Client: What is the target, and where is the site?

Consultant: It is a CutA-like periplasmic cation tolerance protein from Fokinia, possibly one domain of it. The site spans two helical stretches and neighbouring loops.

Client: The target sequence is: MISIIYTTFQTTHDAKEIAMKILHEKLAFCVNLIPGAQSFYLSEGKMQNIEEVVLLIKTVEKCEDNLMKFISVHHPYDIPFIAKIASIPKDKCNDLYVNWLQTSEQHNFS

The starting antibody Fv is: VH: QVQLVQSGAEVKKPGSSVKVSCKASGGWSPGDPIDISWVRQAPGQGLEWMGGIFVPLGTANYAQKFQGRVTITADESTSTAYMELSSLRSEDTAVYYCARIQPRGFMDVWGQGTTVTVSS VL: DIQMTQSPSSVSTSVGDRVTITCRASQDTYNALAWYQQKPGKAPKLLIYDADKLQSGVPSRFSGSGSGTDFTLTISTLQPEDFATYYCQQYYNKRYTFGGGTKVDIK

Structure prediction before any mutation:
Amino acid sequence: MISIIYTTFQTTHDAKEIAMKILHEKLAFCVNLIPGAQSFYLSEGKMQNIEEVVLLIKTVEKCEDNLMKFISVHHPYDIPFIAKIASIPKDKCNDLYVNWLQTSEQHNFS
Amino acid sequence: QVQLVQSGAEVKKPGSSVKVSCKASGGWSPGDPIDISWVRQAPGQGLEWMGGIFVPLGTANYAQKFQGRVTITADESTSTAYMELSSLRSEDTAVYYCARIQPRGFMDVWGQGTTVTVSS
Amino acid sequence: DIQMTQSPSSVSTSVGDRVTITCRASQDTYNALAWYQQKPGKAPKLLIYDADKLQSGVPSRFSGSGSGTDFTLTISTLQPEDFATYYCQQYYNKRYTFGGGTKVDIK
């Protein structure tokens, strides 16, 4: 099973830092950073609008809990949103990628 | 194993600045997410985090108390981090430590400390 | 910021005693908590990380326990070299704060 974890950061620097740490700790095999998200929400009854960087973190099921905890510990927000948004069976992913992941899982995952 | 070696003791006048260095004796591995923090300890007092730097990106973060007075930098080519504290006062008399932060957040390696004395 | 309340501030004790030091966080730390030992004139030394994990080379008489906001460092059988000051430190959310310290002195 391939898992995709979603979270957001205010700055590209913070997003890059945690992406590098995640990969160094072997908690994921890929992190996508997508800048330019417009986030709208209510705070104390008032509309807020901020720009964010979206992180999509591709990992394997066995790393999910450790990855979620790692993100929580390192996230600069008081109340970050951190969630698994996809669980993808291997037969729903292209063979070359699954083969690469299986090889990487033996060498590059904790 | 990595050791952090700090610059020697300093005696400074009020209103001046001090710059303390912290060199990793075995160097930093390229691409490692090196994170160096600075912690001070006034005589008879506890430990106080001042700030740190994530070396690969050169991004520093500071404790609110020191914002505007402290500058933390790193030189990857020499495997050395620096902390500069400006507008020194007698209350800044302390031992200043650098520490390597593990990616998980704890400080596993500490420098030997640098005594800074601020006296008129 | 997460406030760390450490108690007791000092304890007088004897070699062979069991020593318990507590640390309370003002909010959940998700077990991102470390314990350090500091002897006079020396840099702090890591003992415990992630609340209950013993750092390599640290004697097994040291143990950490607790979760959420309440944490304990235990020295099961105090040795002469264990007289020192002990600090907890939380590292949740890159907002590193230390407890006030606990001095463990000879009785």

Consultant: Binder residues carry HC or LC, for heavy or light chain, and are numbered sequentially along each; other residues are the target's. Structures and outcomes alike come from computer prediction, not experiment. Each step builds on the best design so far, the reference.

Client: What about HC Pro33Leu and Asp35Gly with LC Tyr30Asp and Tyr92Trp?

Consultant: HC Pro33 rests on His24 and HC Asp35 pairs with Lys21; LC Tyr30 grazes Lys69 and LC Tyr92 meets Val73. Predicted binding is sharply reduced. No reliable pose emerges, so blame is hard to assign.

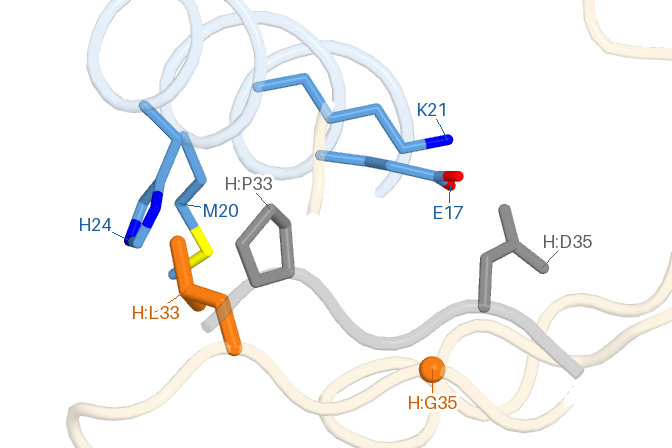
HC Pro33Leu and Asp35Gly near Lys21 and His24, with old side chains gray, new ones orange and target residues blue. These views use one predicted model apiece and draw its polar contacts as dashes; the text follows the consensus of the predictions, so the two can differ.

Client: HC Arg104Gly with LC Ala32Gly, Tyr91Ser and Arg95Gly?

Consultant: HC Arg104 salt-bridges Glu25 and lies against Phe70. LC Ala32 and, faintly, LC Tyr91 touch Val73; LC Arg95 has no steady partner. This is a far poorer predicted binder. Its placement is uncertain; shrinking these side chains probably sacrifices charge pairing and packing.

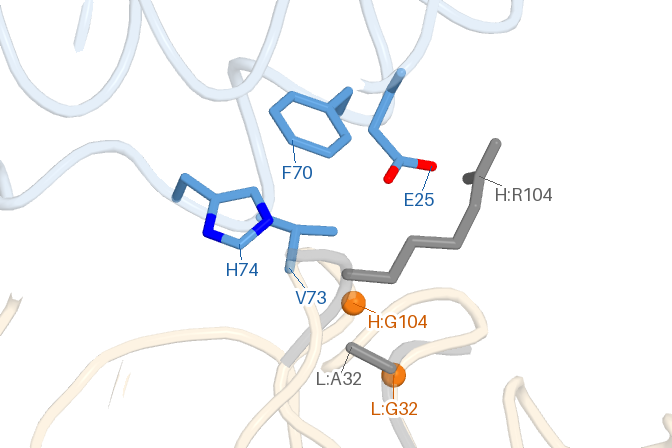
HC Arg104Gly and LC Ala32Gly, superposed near Glu25, Phe70 and Val73.

Client: LC Asn31Asp and Asn93Lys?

Consultant: LC Asn31 brushes Lys69, and LC Asn93 hydrogen-bonds to Val73, backbone to backbone. Predicted binding is greatly improved, making this the reference. LC Asp31 salt-bridges Lys69, while LC Lys93 keeps the Val73 bond and adds hydrogen bonds to the backbone of Ser72, His75 and Tyr77. Lysine's long, positive side chain plausibly suits carbonyls at a helix end, though either mutation may contribute. HC Arg104 and LC Tyr30 also gain backbone hydrogen bonds, to His74 and Lys69 respectively.

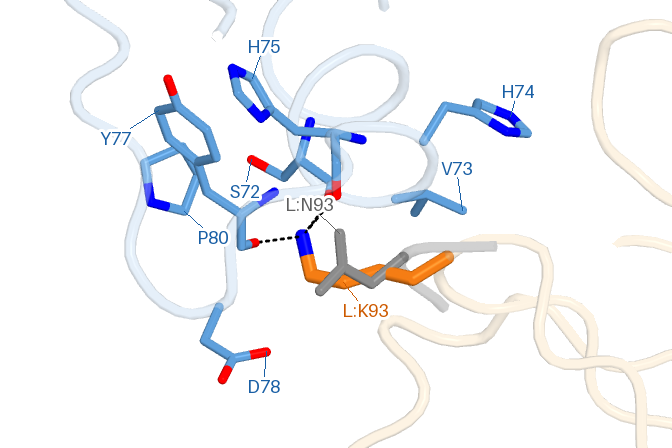
LC Asn93Lys near Ser72, Val73, His75 and Tyr77.

Client: HC Leu57Ile and LC Lys93Ser?

Consultant: HC Leu57 lies across His13, Lys16 and Glu17, and LC Lys93 holds those backbone groups. Predicted binding is heavily reduced. The pose is unresolved, but serine is probably too short to replace lysine, and isoleucine's branching may fit badly.

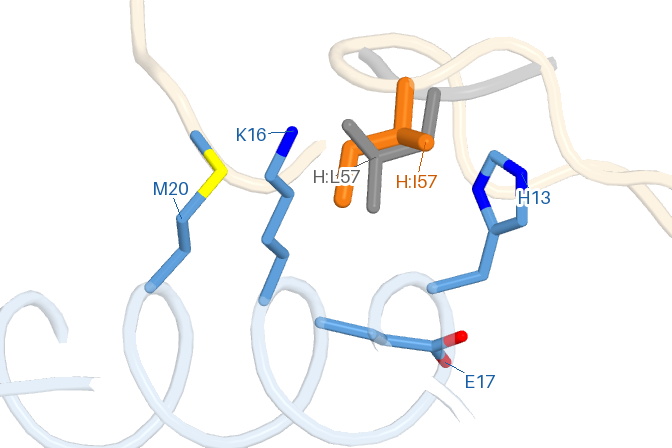
HC Leu57Ile near His13, Lys16 and Glu17.

Client: LC Tyr30Thr and Tyr92Leu?

Consultant: LC Tyr30 has its backbone bond to Lys69, and LC Tyr92 leans on Val73. The pair gives a poorer predicted binder. Leucine still meets Val73, but threonine only skims it and loses the Lys69 bond. Smaller side chains may cover this patch less well.

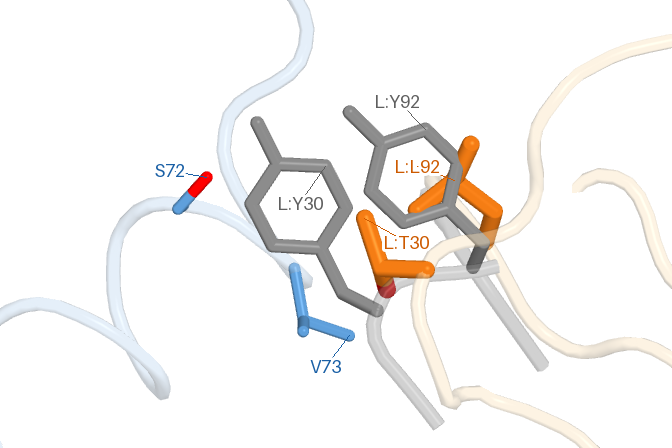
LC Tyr30Thr and Tyr92Leu near Ser72 and Val73.

Client: HC Ile34Val and Thr59Ser with LC Lys93Arg and Lys94Arg?

Consultant: HC Ile34 has no lasting contact and HC Thr59 touches His13. LC Lys93 bonds to the target backbone, and LC Lys94 pairs with Glu17. Predicted binding is reduced. Those interactions survive, and LC Arg93 adds packing on His75 and Pro80, so contacts don't explain it.

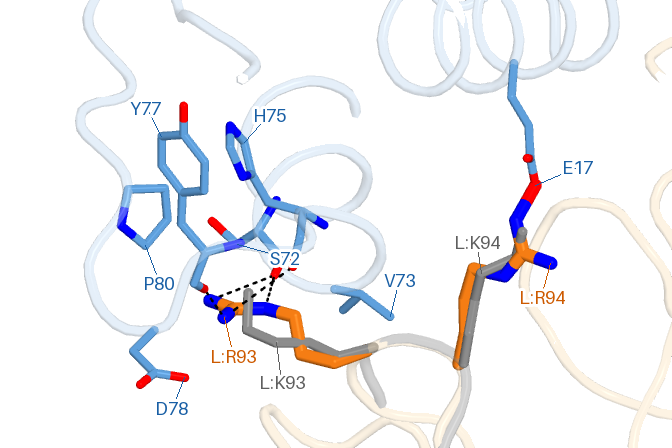
LC Lys93Arg and Lys94Arg near Glu17, His75 and Pro80.

Client: HC Gly31Asn, Pro33Tyr and Pro56Arg with LC Tyr30Phe?

Consultant: HC Pro56 sits on Met20, which HC Gly31 grazes; HC Pro33 meets His24, and LC Tyr30 bonds to Lys69. The result is a poorer predicted binder. HC Tyr33 reaches Lys21, but HC Asp35 loses its salt bridge there, HC Arg56 scarcely meets Met20, and the LC Tyr30 bond disappears. Bulkier residues may disturb the fit along this helix.

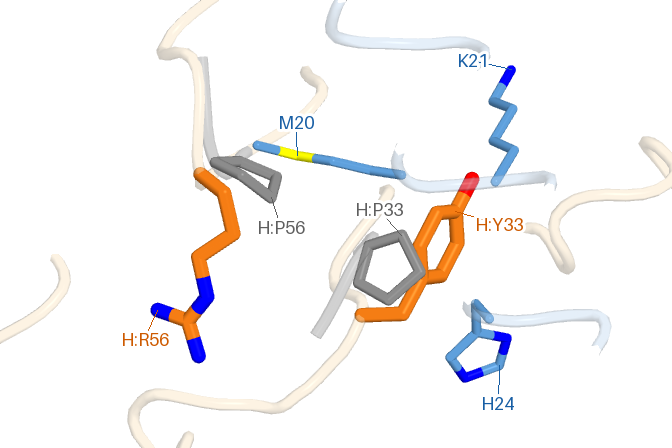
HC Pro33Tyr and Pro56Arg near Met20, Lys21 and His24.

Client: HC Phe54Asp and LC Lys94Asn?

Consultant: HC Phe54 covers Glu17, Met20 and Lys21, and LC Lys94 pairs with Glu17. Predicted binding is greatly reduced. No dependable pose remains; replacing a ring with an acid near Glu17, while removing its positive partner, probably causes repulsion.

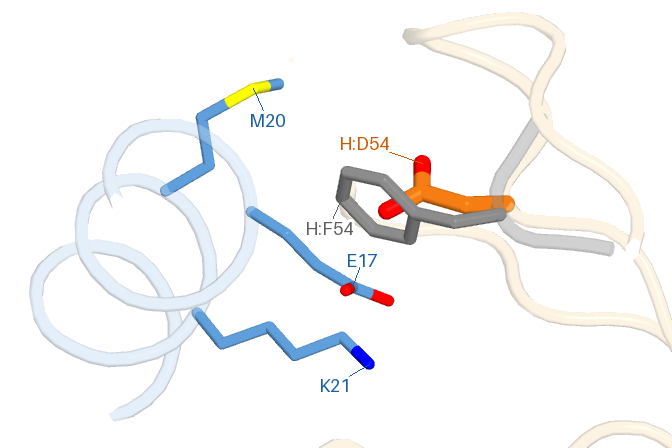
HC Phe54Asp near Glu17, Met20 and Lys21.

Client: HC Phe54His and LC Tyr30Arg?

Consultant: These replace the ring over Met20 and the tyrosine bonded to Lys69. The variant is a much poorer predicted binder. It has no settled pose; histidine may be too polar for that patch.

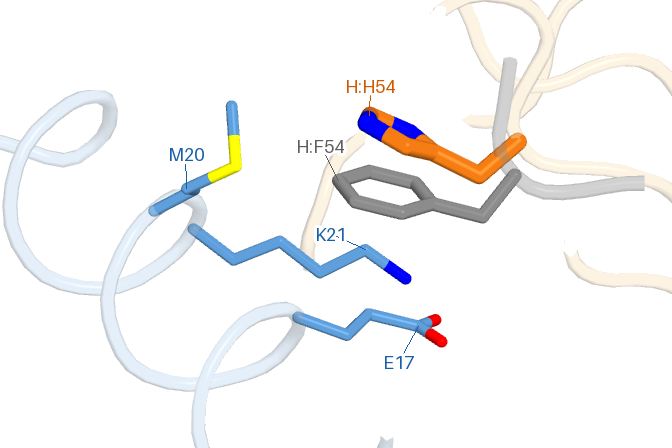
HC Phe54His, superposed near Glu17, Met20 and Lys21.

Client: HC Asp35Asn and Phe54Leu with LC Tyr30Asn and Lys94Gln?

Consultant: The originals contact Lys21, the Met20 patch, Lys69 and Glu17, respectively. Predicted binding is steeply reduced. The model cannot place this variant confidently. Neutralizing two salt-bridge partners could explain that, so leucine gets no separate verdict.

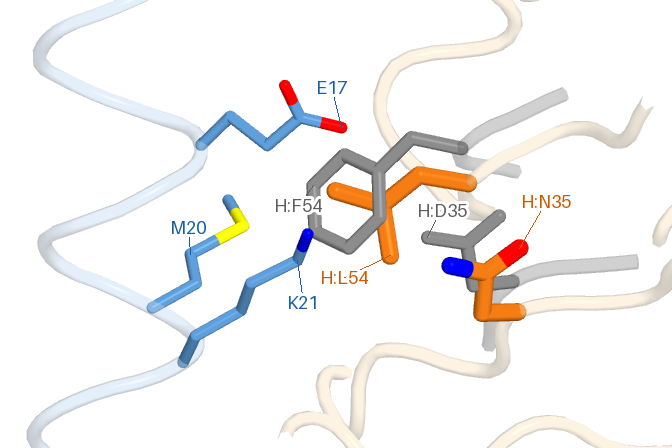
HC Phe54Leu and Asp35Asn near Glu17, Met20 and Lys21.

Client: HC Pro103Leu and LC Asp31Ser?

Consultant: HC Pro103 nestles against Lys21, His24 and Glu25, with a backbone bond to His74; LC Asp31 pairs with Lys69. Together they make a poorer predicted binder. Leucine keeps proline's contacts, whereas serine hardly reaches Lys69. The missing salt bridge is a likely cause, though losing proline's rigidity could matter.

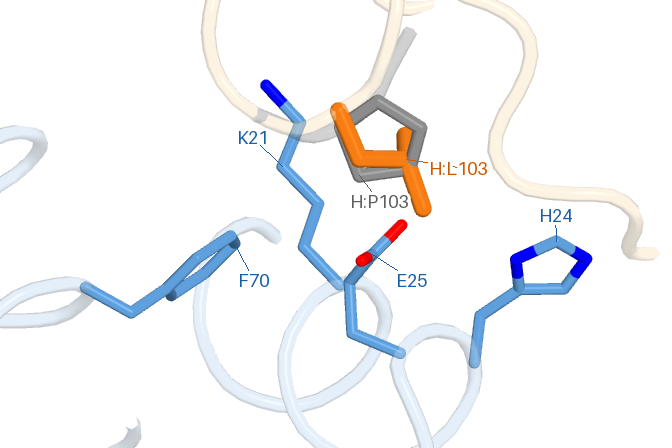
HC Pro103Leu near Lys21, His24 and Glu25.

Client: HC Phe54Asp with LC Tyr30Arg?

Consultant: The old residues cover Met20 and bond to Lys69, respectively. Predicted binding is severely reduced. The pose is unreliable even with LC Lys94 retained, casting suspicion on the lost phenylalanine.

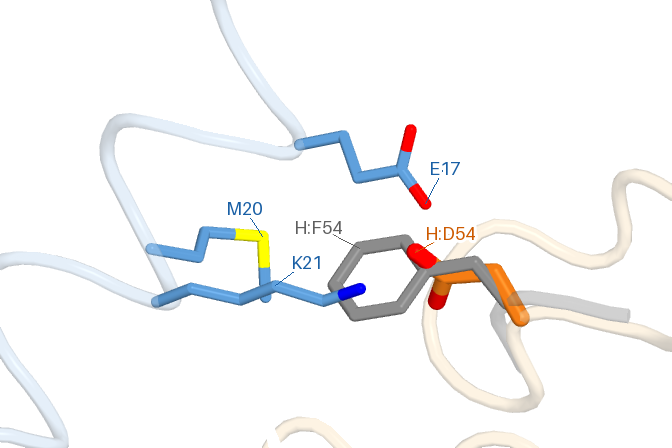
HC Phe54Asp beside Glu17, Met20 and Lys21.

Client: HC Gly31His and Thr59Leu with LC Tyr30Arg and Tyr91Leu?

Consultant: HC Gly31 skims Met20, HC Thr59 meets His13, LC Tyr30 bonds to Lys69, and LC Tyr91 grazes Val73. Here predicted binding is reduced. HC Leu59 keeps His13 and LC Arg30 lies on Val73, but HC His31 and LC Leu91 lack steady contacts, and HC Arg104 loses its His74 bond. A pose survives with LC Arg30, suggesting that the HC Phe54 mutations drive the larger losses seen alongside it.

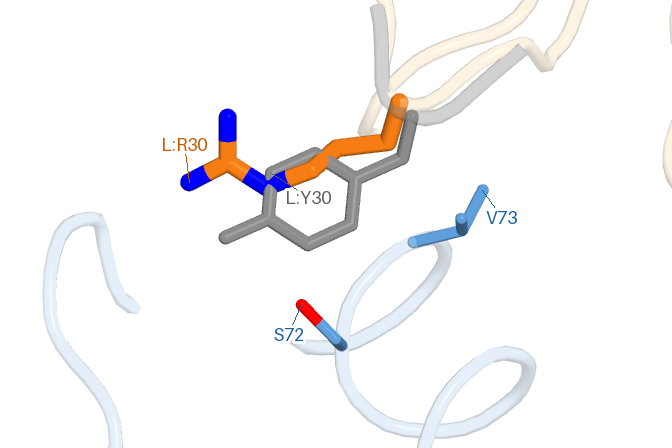
LC Tyr30Arg near Ser72 and Val73.

Client: HC Phe54Asp and LC Asp31Met?

Consultant: One residue covers Met20; the other salt-bridges Lys69. This is a far poorer predicted binder. No trustworthy pose appears, plausibly because both nonpolar packing and a charge pair are removed.

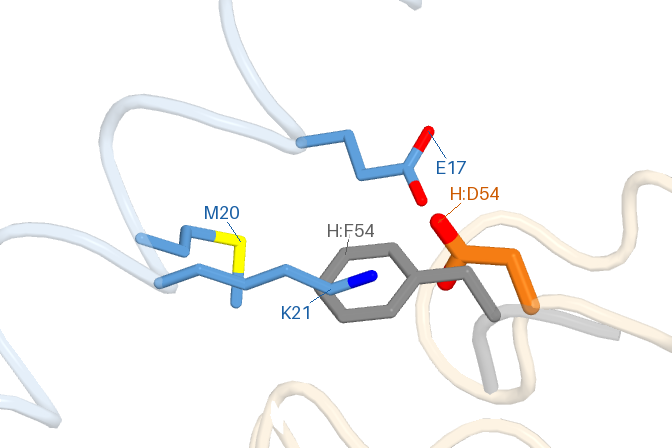
HC Phe54Asp with Glu17, Met20 and Lys21.

Client: HC Leu57Ser and Thr59Ser with LC Tyr91Thr and Lys94Leu?

Consultant: HC Leu57 spans His13, Lys16 and Glu17, and HC Thr59 touches His13. LC Tyr91 brushes Val73, and LC Lys94 pairs with Glu17. Predicted binding is much reduced. Placement is uncertain; the serines probably offer too little surface, and leucine cannot balance Glu17's charge.

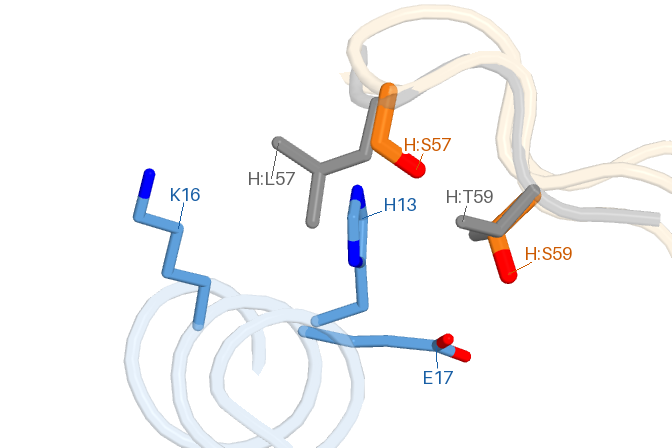
HC Leu57Ser and Thr59Ser, superposed near His13, Lys16 and Glu17.

Client: HC Asp35Thr and Arg104Pro with LC Tyr92Leu and Lys93Arg?

Consultant: HC Asp35 and Arg104 pair with Lys21 and Glu25, respectively. LC Tyr92 meets Val73, and LC Lys93 bonds to the nearby backbone. The combination is a much poorer predicted binder. Both salt bridges vanish, and LC Arg93 loses the Ser72 and His75 bonds. Packing around Val73 persists but apparently cannot compensate.

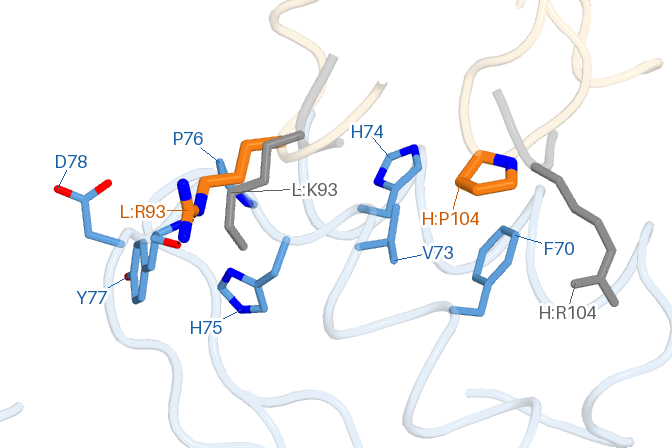
LC Lys93Arg and HC Arg104Pro near Phe70, Val73 and Tyr77.

Client: HC Ile34Thr and Ile101Asp with LC Thr29Ile and Tyr91Leu?

Consultant: Only LC Tyr91 touches the target, lightly, at Val73. Predicted binding is improved, and this becomes the reference. LC Leu91 grazes Val73 and His74, while the others still lack steady contacts. HC Pro33 gains packing on Met20 and Lys21, and LC Asp31 on Lys69, although the backbone bonds from HC Pro103, HC Arg104 and LC Tyr30 disappear. The loops may settle differently, but no single mutation can be credited.

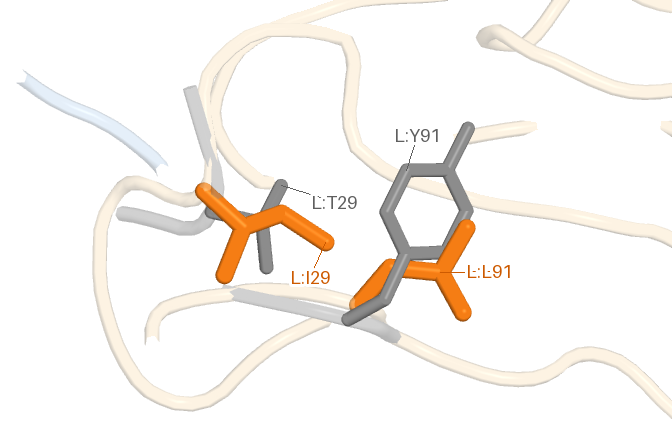
LC Tyr91Leu and Thr29Ile, with no target residue near enough to draw.

Client: HC Gly31Glu and Arg104Tyr?

Consultant: HC Gly31 brushes Met20, and HC Arg104 pairs with Glu25 while resting on Phe70. Against the new reference, predicted binding is reduced. HC Glu31 just reaches His24, and HC Pro33 loses its added packing. HC Tyr104 keeps Phe70 and hydrogen-bonds to Glu25, probably a weaker substitute for the salt bridge.

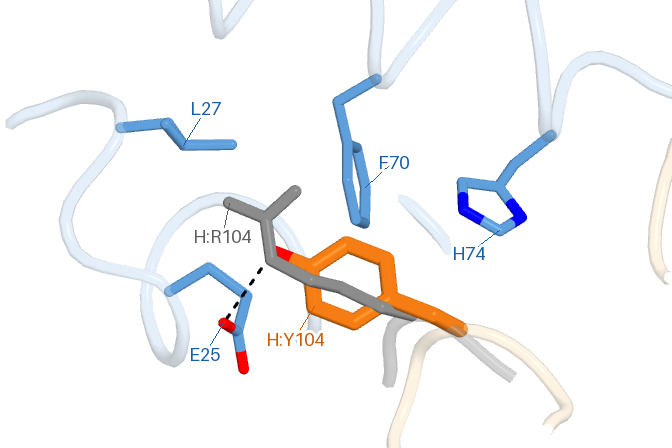
HC Arg104Tyr near Glu25, Phe70 and His74.

Client: Which design is best overall?

Consultant: The one carrying LC Asn31Asp and Asn93Lys, plus HC Ile34Thr and Ile101Asp and LC Thr29Ile and Tyr91Leu. It is a far better predicted binder than the start, with a moderately confident interface.

Its sequence is: VH: QVQLVQSGAEVKKPGSSVKVSCKASGGWSPGDPTDISWVRQAPGQGLEWMGGIFVPLGTANYAQKFQGRVTITADESTSTAYMELSSLRSEDTAVYYCARDQPRGFMDVWGQGTTVTVSS VL: DIQMTQSPSSVSTSVGDRVTITCRASQDIYDALAWYQQKPGKAPKLLIYDADKLQSGVPSRFSGSGSGTDFTLTISTLQPEDFATYYCQQLYKKRYTFGGGTKVDIK

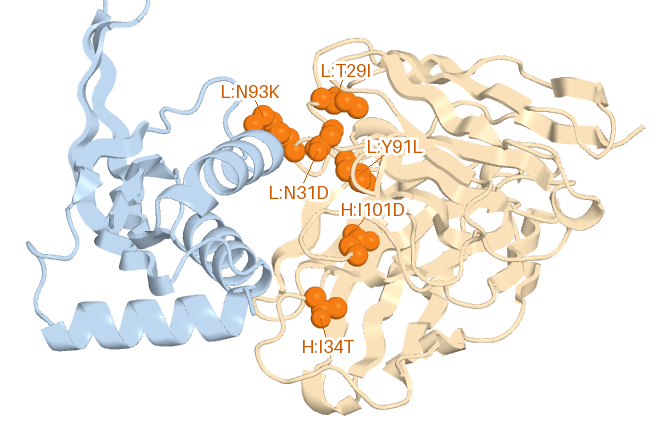
The final complex, target pale blue and binder pale orange, with side chains that differ from the start as orange spheres.

Client: So what does this target want?

Consultant: The predictions favor opposite charges around nonpolar packing: acids at HC 35 and LC 31 for Lys21 and Lys69, arginine at HC 104 for Glu25, and lysine at LC 94 for Glu17. They also favor lysine at LC 93 for the backbone of Ser72, His75 and Tyr77.

For packing, they favor HC Phe54 over Met20, HC Leu57 and the prolines at HC 33, 56 and 103 along the same helix, and LC Tyr30 and Tyr92 around Val73. They argue against polar replacements at HC 54, neutralizing the salt bridges, and shortening LC Lys93. Because mutations always come in groups, each individual preference remains an inference.